Q: The target is shikimate kinase from Chloroflexota, and the binder is a minibinder of 85 residues.
Target sequence: MLLYLFGLPAAGKNYVGRVLAEAFGYTFYDGDLDLTPEMRDAVREERPFTDTMRDRYYAVLVERIADLRAEHPALAFCQATFKERHRRLIAAAFPDVVFVLVAADEATRLARLAGGNNPVTVAYARQIAAFFEPPTHPHHVIVNEGGRAEVVAQLADLLAWLAEG
Starting binder sequence: QLDLKKYGINLSGLSKKQRAERKAYAAEVMDDLLIRAVYAAENGDDDDDDDDYGYDETEEERLKIKPSKAEMKLFPFLKAIYKAL

Computed backbone of the complex, before any changes:
């Protein structure tokens, strides 16, 4: 099973991925580990990504996911994946992928960003959120606004639904 | 010949609608890669990084940029998926 966890920064994709690993026996992988050198340079220099840079990056991720799936039959792969075009690339390469939007309201995300090691202004966070394309393809939603128990309950329901069919 | 089962890819649970949708996505990506590769072979790679790196890269600009090595590896993989769907 490939669960592709996507959503806005500070929605808690990695947290949900870790819950899948700890409570449901999934392998968790953070796709940001494979940011390309050009993307790492852009982050360091505070330059935005282009669609060409994203096209190159998501091609690297397809190879990573294929390699991981060869050894890990239950995989929770996490990456924000702002645009439908790149979500469609993942779906093209892995037709059996299950997309899971990890969601939290703006107030929760801003509080999490403010509490992190890299404080982010409200204006910057909203600017980033404006580039996130709402998904129009079939996907599931995990609401990560409460605690672990609420995430576990939603994941248990999702996995039971997937096992039926 | 790529072995999709080696990668844990299971197509048996997909509906007819899902199969058609995934097949269309694979075709779209393969067509995009082909257009970009042909443009680069005929006209050279159109690299605007020195002049403009902003958010607003146009589709016309993107289509002029040669696919990376990782992107070209997608083609045989997606071709195998397309045939299996």
């Amino acid at each position: 099973m490939l669960l592709y966890l996507f959503g806005l920064p500070a929605a808690g994709k990695n947290y949900v991925g870790r819950v899948l690993a700890e409570a449901f026996g999934y392998t968790f992988y953070d796709g940001d580990l494979d940011l390309t050198p050009e993307m790492r340079d852009a982050v360091r220099e505070e330059r935005p990504f282009t669609d060409t840079m994203r096209d190159r990056y998501y091609a690297v991720l397809v190879e990573r996911i294929a390699d991981l799936r060869a050894e890990h039959p239950a995989l929770a792969f996490c990456q924000a994946t702002f645009k439908e075009r790149h979500r469609r690339l993942i779906a093209a390469a892995f037709p059996d992928v299950v997309f899971v939007l990890v969601a939290a309201d703006e107030a929760t995300r801003l509080a999490r960003l403010a509490g992190g090691n890299n404080p982010v202004t409200v204006a910057y966070a909203r600017q980033i959120a404006a580039f996130f394309e709402p998904p129009t393809h079939p996907h599931h939603v995990i609401v990560n606004e409460g605690g672990r128990a609420e995430v576990v309950a939603q994941l248990a329901d999702l996995l039971a639904w997937l096992a039926e069919g | 010949q790529l072995d999709l089962k080696k990668y844990g890819i299971n197509l048996s649970g997909l509906s007819k609608k899902q199969r058609a949708e995934r097949k269309a996505y694979a075709a779209e990506v393969m067509d995009d890669l082909l257009i970009r590769a042909v443009y680069a072979a005929e006209n050279g790679d159109d690299d605007d990084d020195d002049d403009d790196y902003g958010y607003d890269e146009t589709e016309e600009e993107r289509l002029k940029i040669k696919p990376s090595k990782a992107e070209m590896k997608l083609f045989p993989f997606l071709k195998a998926i397309y045939k299996a769907l």
Both the modelled complexes and the verdicts on binding drawn from them are computed, not measured. The first swap is F77L, on the binder's helix 3. What does it do?

A: F77L is predicted to improve binding, so Leu77 joins the baseline. In the starting design, the binder's Phe77 packs against the target's Ala93 and Phe94. Leu77 keeps the contact with Ala93 but gives up Phe94, and the binder's Leu85 also lets go of the target's Pro95. The contact list therefore gets shorter while the prediction gets better, so contacts alone don't explain the gain. One possible reason is size: leucine is still greasy but smaller than phenylalanine, and may sit beside Ala93 with less crowding.

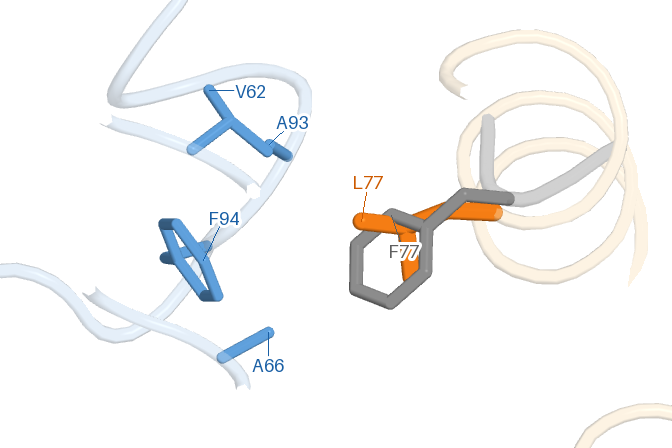
F77L in close-up, with the old side chain in gray, the new one in orange and the target's Val62, Ala66, Ala93 and Phe94 in blue. Dashes in these pictures mark polar contacts in a single prediction; some don't hold up in repeat predictions, and the text doesn't count them.

Q: With Leu77 in place, consider a triple variant, I9V/E28D/D31R. Residue 9 is in a loop of the binder, and residues 28 and 31 are on its helix 1. How does it compare with the baseline?

A: The prediction is stronger binding, and all three swaps are carried forward. The local contacts would not have suggested it. Ile9 packs on the target's Phe94, whereas the shorter Val9 only comes near that stretch of the target without settling on any one residue. Glu28 forms a salt bridge with the target's Arg88; Asp28, with the same charge on a shorter side chain, has no steady partner. Position 31 has no steady target contact either as aspartate or as arginine. Elsewhere, the binder's Glu57 gains a hydrogen bond to the backbone of the target's Asp51, and Leu85 packs on Pro95 again. Those gains may contribute, but because the three swaps arrive together, none of them can be given the credit.

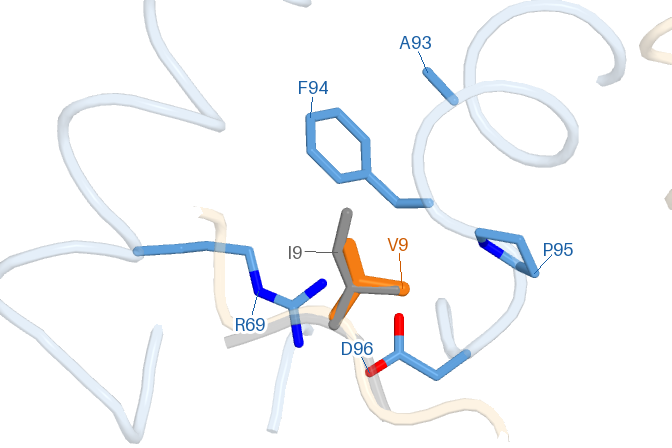
I9V in close-up, with the target's Arg69, Ala93, Phe94, Pro95 and Asp96.

Q: Now the neighbouring loop position: N10D, which puts a negative charge where the binder had a neutral polar side chain. Does it matter?

A: Hardly at all: predicted binding is about the same, and the baseline keeps Asn10. The binder's residue 10 holds the target's Asp96 through a hydrogen bond from its own backbone, and that bond is present with either side chain. This probably explains why the swap changes so little, since the part being altered is not the part making the bond. Around it, the binder's Leu14 picks up packing on Asp96 while Ser68 loses its packing on the target's Arg56.

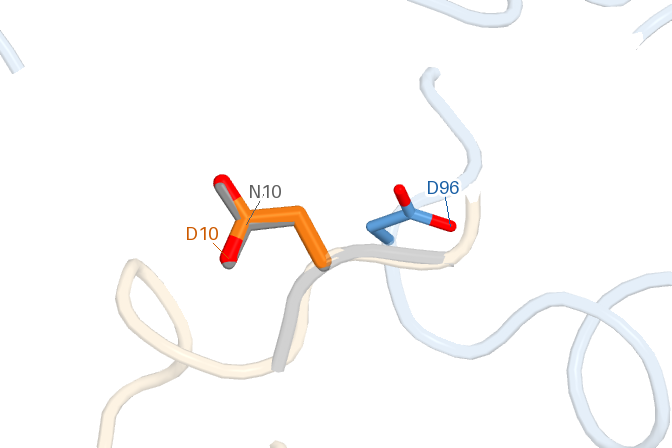
N10D in close-up, with the target's Asp96.

Q: Another triple variant: S68T/L77W/K83E. Position 68 is in a loop, while 77 and 83 are on helix 3. What is the outcome?

A: A large predicted loss, so the baseline stands. Before the change, Ser68 packs on the target's Arg56, Leu77 packs on Ala93, and Lys83 has no steady contact with the target. Afterwards the model cannot settle on how the binder sits, so there are no new contacts worth reading. Tryptophan is much bulkier than leucine and K83E reverses a charge, but this variant alone cannot say which swap does the damage.

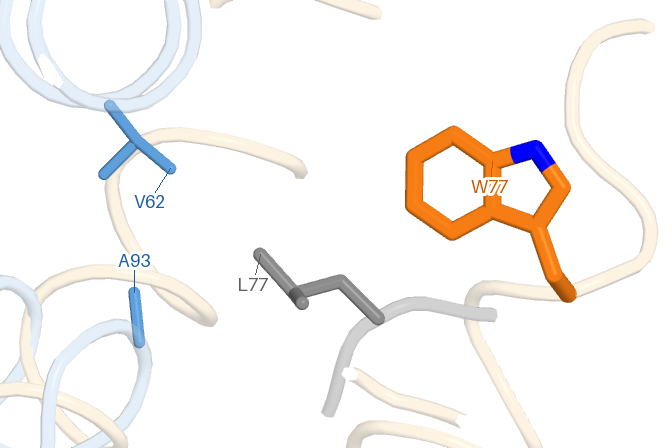
L77W from this variant, laid onto the earlier design's pose, with the target's Val62 and Ala93.

Q: Take L77W by itself, then, with Ser68 and Lys83 left as they are.

A: Binding is again predicted to be far weaker, and Leu77 stays. This single swap is enough to cause a large loss, although that does not show the other two to be harmless. Leu77 packs on the target's Ala93; with Trp77 the model finds no placement it can trust. Size is the likely problem. Of the three side chains seen here, the smallest, leucine, is predicted to do best, phenylalanine less well, and the largest, tryptophan, far worse.

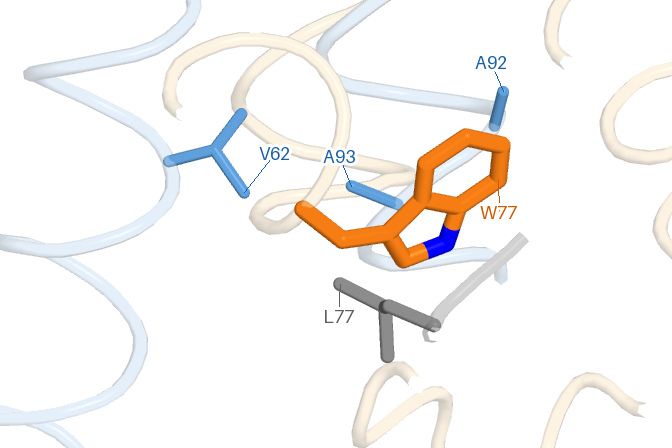
L77W alone, laid onto the earlier design's pose, with the target's Val62, Ala92 and Ala93.

Q: Staying on helix 3, E71I trades a charged side chain for a greasy one. The target's Asp55 is close by, so the binder's glutamate faces a like charge. What happens?

A: E71I is predicted to impair binding severely, and Glu71 remains in the baseline. Glu71 does sit near the like-charged Asp55, but it also packs on the target's Asp55, Arg56 and Ala59. With Ile71, no dependable arrangement of the complex emerges. A plausible reading is that this partly charged patch suits a polar, acidic side chain, with the positive Arg56 offsetting the discomfort of Asp55, and that isoleucine cannot replace it.

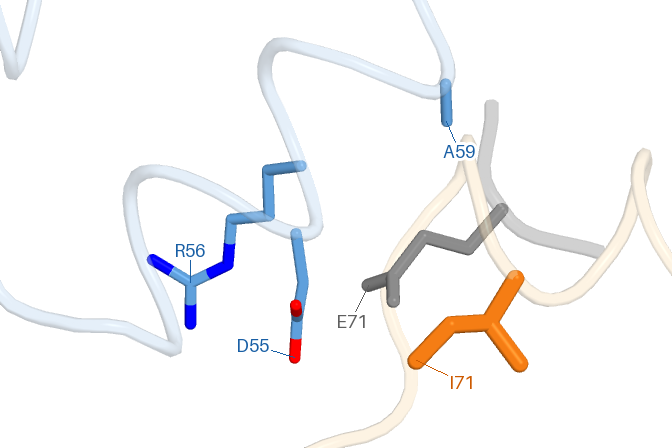
E71I, laid onto the earlier design's pose, with the target's Asp55, Arg56 and Ala59.

Q: On helix 1, Y25E replaces an aromatic ring with a negative charge. The target's Arg88 is within reach of this position. How does the variant do?

A: Much worse, according to the prediction; Tyr25 is kept. The tyrosine packs on three target residues, Arg88, Ala91 and Ala92. A glutamate might be expected to attract Arg88, yet the modelled complex loses its definition altogether. The likely cost is the broad aromatic surface, which can cover the two alanines as well as the arginine, something a smaller charged side chain does poorly.

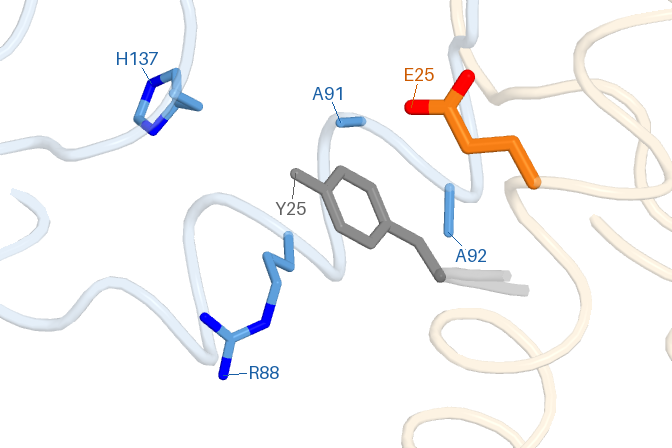
Y25E, laid onto the earlier design's pose, with the target's Arg88, Ala91, Ala92 and His137.

Q: Back to helix 3 for L74G, which removes the side chain almost entirely.

A: The result is a large predicted loss, and Leu74 stays. This leucine packs on the target's Ala59, Val62 and Leu89, a greasy patch. Glycine has nothing to offer there, and the model no longer places the binder with any certainty. The missing greasy bulk is the natural explanation, though glycine also tends to loosen helices, so this swap may do harm in two ways.

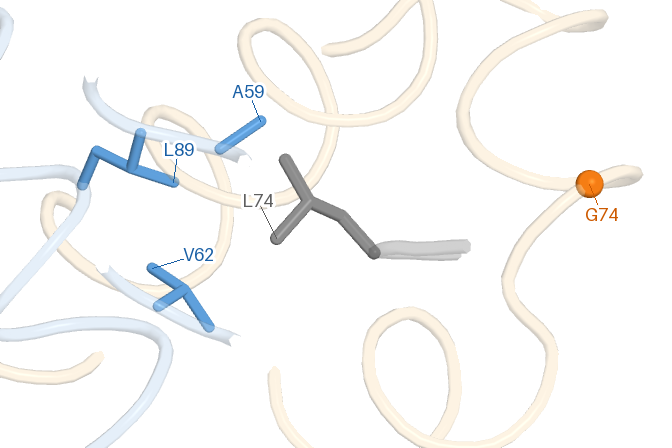
L74G, laid onto the earlier design's pose, with the target's Ala59, Val62 and Leu89.

Q: Next, Y25Q/Y55I/R62G, spread over helix 1, a loop and helix 2. What do the predictions say?

A: Far weaker binding than the baseline, which is unchanged. Three contacts are disturbed at once. Tyr25 packs on the target's Arg88, Ala91 and Ala92; Tyr55 packs on Pro48; and Arg62 packs on Asp51 and Arg85 while forming a salt bridge with Asp55. None of this can be traced in the variant, whose pose is unresolved. Losing an aromatic ring at 25 and a positive charge at 62 could each be costly, but the blame cannot be divided among the three.

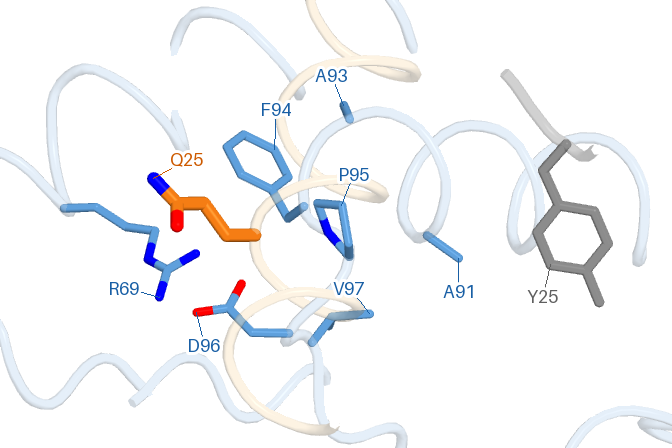
Y25Q from this variant, laid onto the earlier design's pose, with the target's Arg69, Ala91, Ala93, Phe94, Pro95, Asp96 and Val97.

Q: E57Q is a gentler swap in a loop: nearly the same size, but without the charge. Does the charge count?

A: Apparently not much, since predicted binding is level with the baseline; Glu57 is kept. Glu57 hydrogen-bonds to the backbone of the target's Asp51 and Thr52 and to Thr52's side chain, and Gln57 retains every one of those bonds. It does lose packing on Thr50 and Thr52. At a distance, Val9 gains packing on the target's Phe94, and Ser68 loses its contact with Arg56. The probable reason for the tie is that glutamine, like glutamate, can hydrogen-bond at this spot.

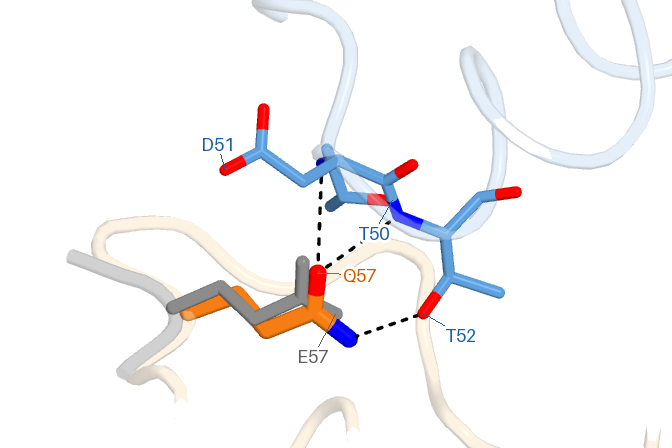
E57Q in close-up, with the target's Thr50, Asp51 and Thr52.

Q: What about E21Q/L74K/L85M, with one swap on helix 1, one on helix 3 and one in the loop at the binder's end?

A: This variant is predicted to bind far less well, so nothing is carried forward. In the baseline, Glu21 makes only a fleeting approach to the target's Pro138, Leu74 packs on Ala59, Val62 and Leu89, and Leu85 packs on Pro95. The model offers no reliable pose for the variant. Setting a charged lysine against the greasy patch under Leu74 looks the most hazardous change on chemical grounds, but with three swaps made together that remains a suspicion.

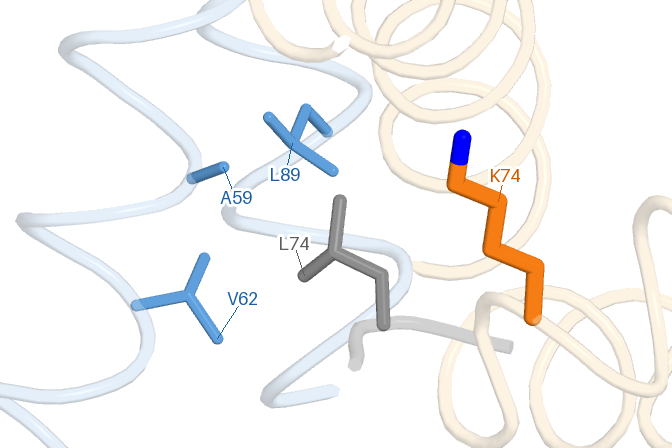
L74K from this variant, laid onto the earlier design's pose, with the target's Ala59, Val62 and Leu89.

Q: R62Q, on helix 2, keeps a long polar side chain but drops the positive charge. Is polarity enough?

A: It seems not: the predicted loss is large, and Arg62 stays. Here the contacts can be compared directly. Arg62 packs on the target's Asp51 and Arg85 and forms a salt bridge with Asp55, despite lying close to the like-charged Arg85. Gln62 makes hydrogen bonds to Asp51 and Arg85 and still packs on Arg85, but the salt bridge is gone. The binder's Glu57 also loses its hydrogen bond to the backbone of Thr52. Losing the charge pairing with Asp55 is the likeliest cause, and the new hydrogen bonds do not appear to make up for it.

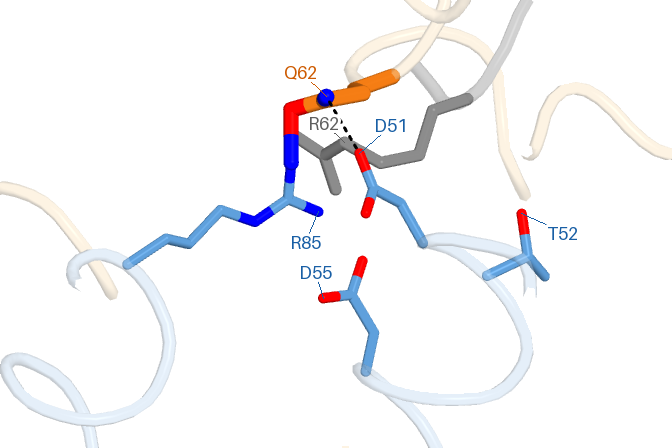
R62Q in close-up, with the target's Asp51, Thr52, Asp55 and Arg85.

Q: A26Y, on helix 1, puts a large ring where the binder has only a small alanine. What does that do?

A: Predicted binding is much weaker, and Ala26 is retained. The alanine merely skirts the target's Ala92, so little contact is at stake in removing it. The trouble more likely comes from what is added: a bulky tyrosine may not fit where the two chains run close together. The model gives no trustworthy pose to confirm that.

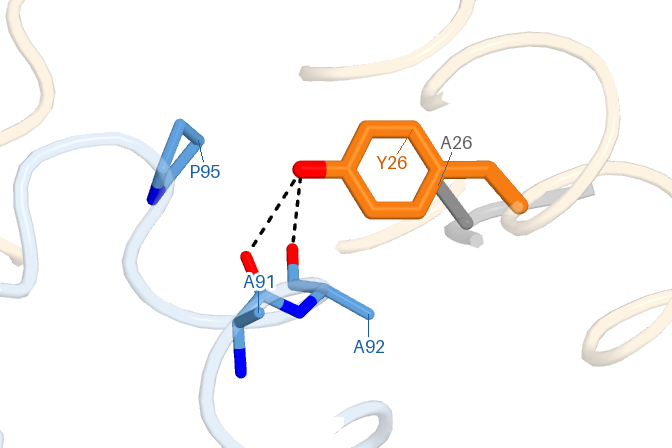
A26Y in close-up, with the target's Ala91, Ala92 and Pro95.

Q: Position 74 again, this time with L74A. Alanine is greasy and comfortable in a helix, only smaller.

A: Even so, the predicted loss is large, and the baseline holds on to Leu74. The leucine's packing on the target's Ala59, Val62 and Leu89 has no readable replacement, because the binder's placement becomes uncertain. Since alanine suits helices well, a loosened helix is an unlikely culprit here. The simpler inference is that this patch needs more greasy bulk than alanine supplies.

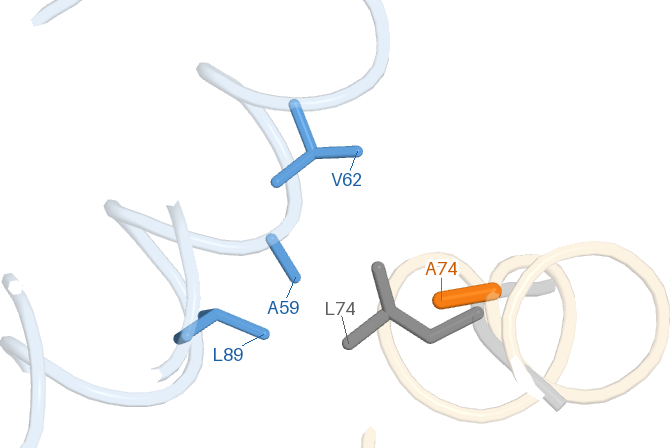
L74A, laid onto the earlier design's pose, with the target's Ala59, Val62 and Leu89.

Q: I65L, in a loop, exchanges two greasy side chains of equal size. Is there any difference?

A: None to speak of: predicted binding is about the same, and Ile65 stays. Both side chains pack on the target's Thr52. The contact seems to ask for a greasy side chain of this size without being particular about its shape.

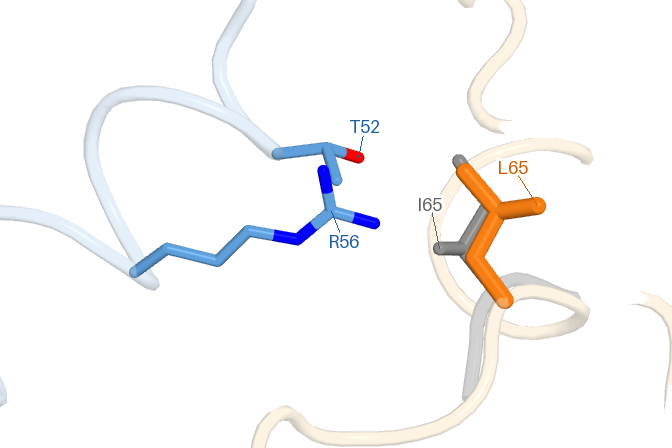
I65L in close-up, with the target's Thr52 and Arg56.

Q: And N10Y, at the loop position where aspartate was tried, now with a large aromatic ring?

A: This one brings a predicted gain, and Tyr10 enters the baseline. The binder's residue 10 gives up its backbone hydrogen bond to the target's Asp96, and its new side chain packs on the target's Arg69 instead. Val9 gains packing on Pro95. Against that, Tyr7 loses Ala66, Leu77 loses Ala93 and Ile81 loses Pro95, so the tally of contacts does not account for the improvement. A reasonable guess is that the ring's contact with Arg69 helps, as aromatic rings often pair well with arginine.

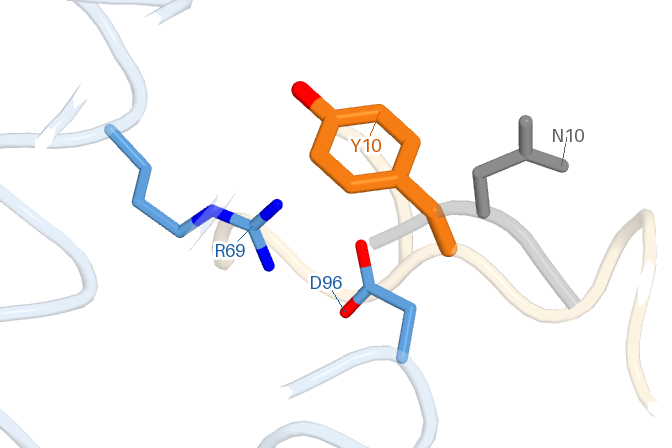
N10Y in close-up, with the target's Arg69 and Asp96.

Q: Which design comes out best overall, and how far is it from the start?

A: The best is the one carrying I9V/N10Y/E28D/D31R/F77L, and its predicted binding is far stronger than the starting design's.
Best binder sequence: QLDLKKYGVYLSGLSKKQRAERKAYAADVMRDLLIRAVYAAENGDDDDDDDDYGYDETEEERLKIKPSKAEMKLFPLLKAIYKAL

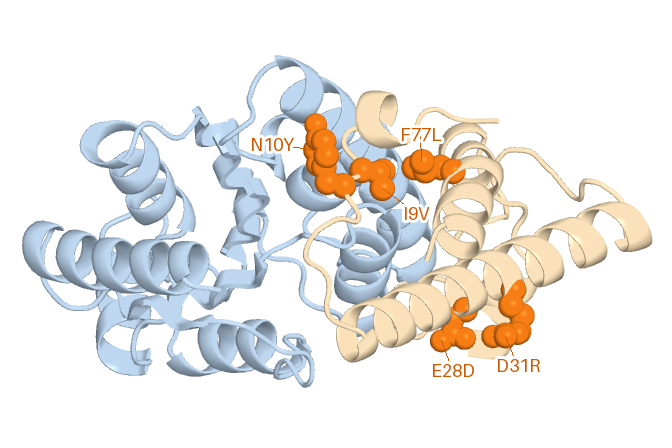
The whole final complex, with the target in pale blue, the binder in pale orange and the side chains that differ from the start as orange spheres.

Q: So what does this target want from a binder?

A: The predictions favor a greasy core with well-placed charges beside it. At the core, position 74 needs a leucine-sized greasy side chain against the target's Ala59, Val62 and Leu89. Glycine and alanine each fail there in the predictions, and lysine fares badly in company with other swaps. Position 25 favors an aromatic ring over Arg88, Ala91 and Ala92; glutamate is a poor substitute, and glutamine appears only in a losing combination.

Near Ala93, moderation pays. Leucine at 77 is favored over phenylalanine, and tryptophan should be avoided. Position 26 should likewise stay small, as tyrosine there is predicted to be very costly.

Among the charges, position 62 calls for arginine, which can pair with the target's Asp55; glutamine's hydrogen bonds are not enough. Position 71 favors glutamate over isoleucine, even with Asp55 nearby, so a like charge in the neighbourhood is not sufficient reason to switch to a greasy side chain.

The loops are more forgiving. Glutamate and glutamine are about equal at 57, where hydrogen bonding to Asp51 and Thr52 persists, and isoleucine and leucine are about equal at 65. At 10, asparagine and aspartate tie, while tyrosine, which reaches Arg69, is favored. The gain from I9V/E28D/D31R is worth keeping as a set, but which of its members matters is still open.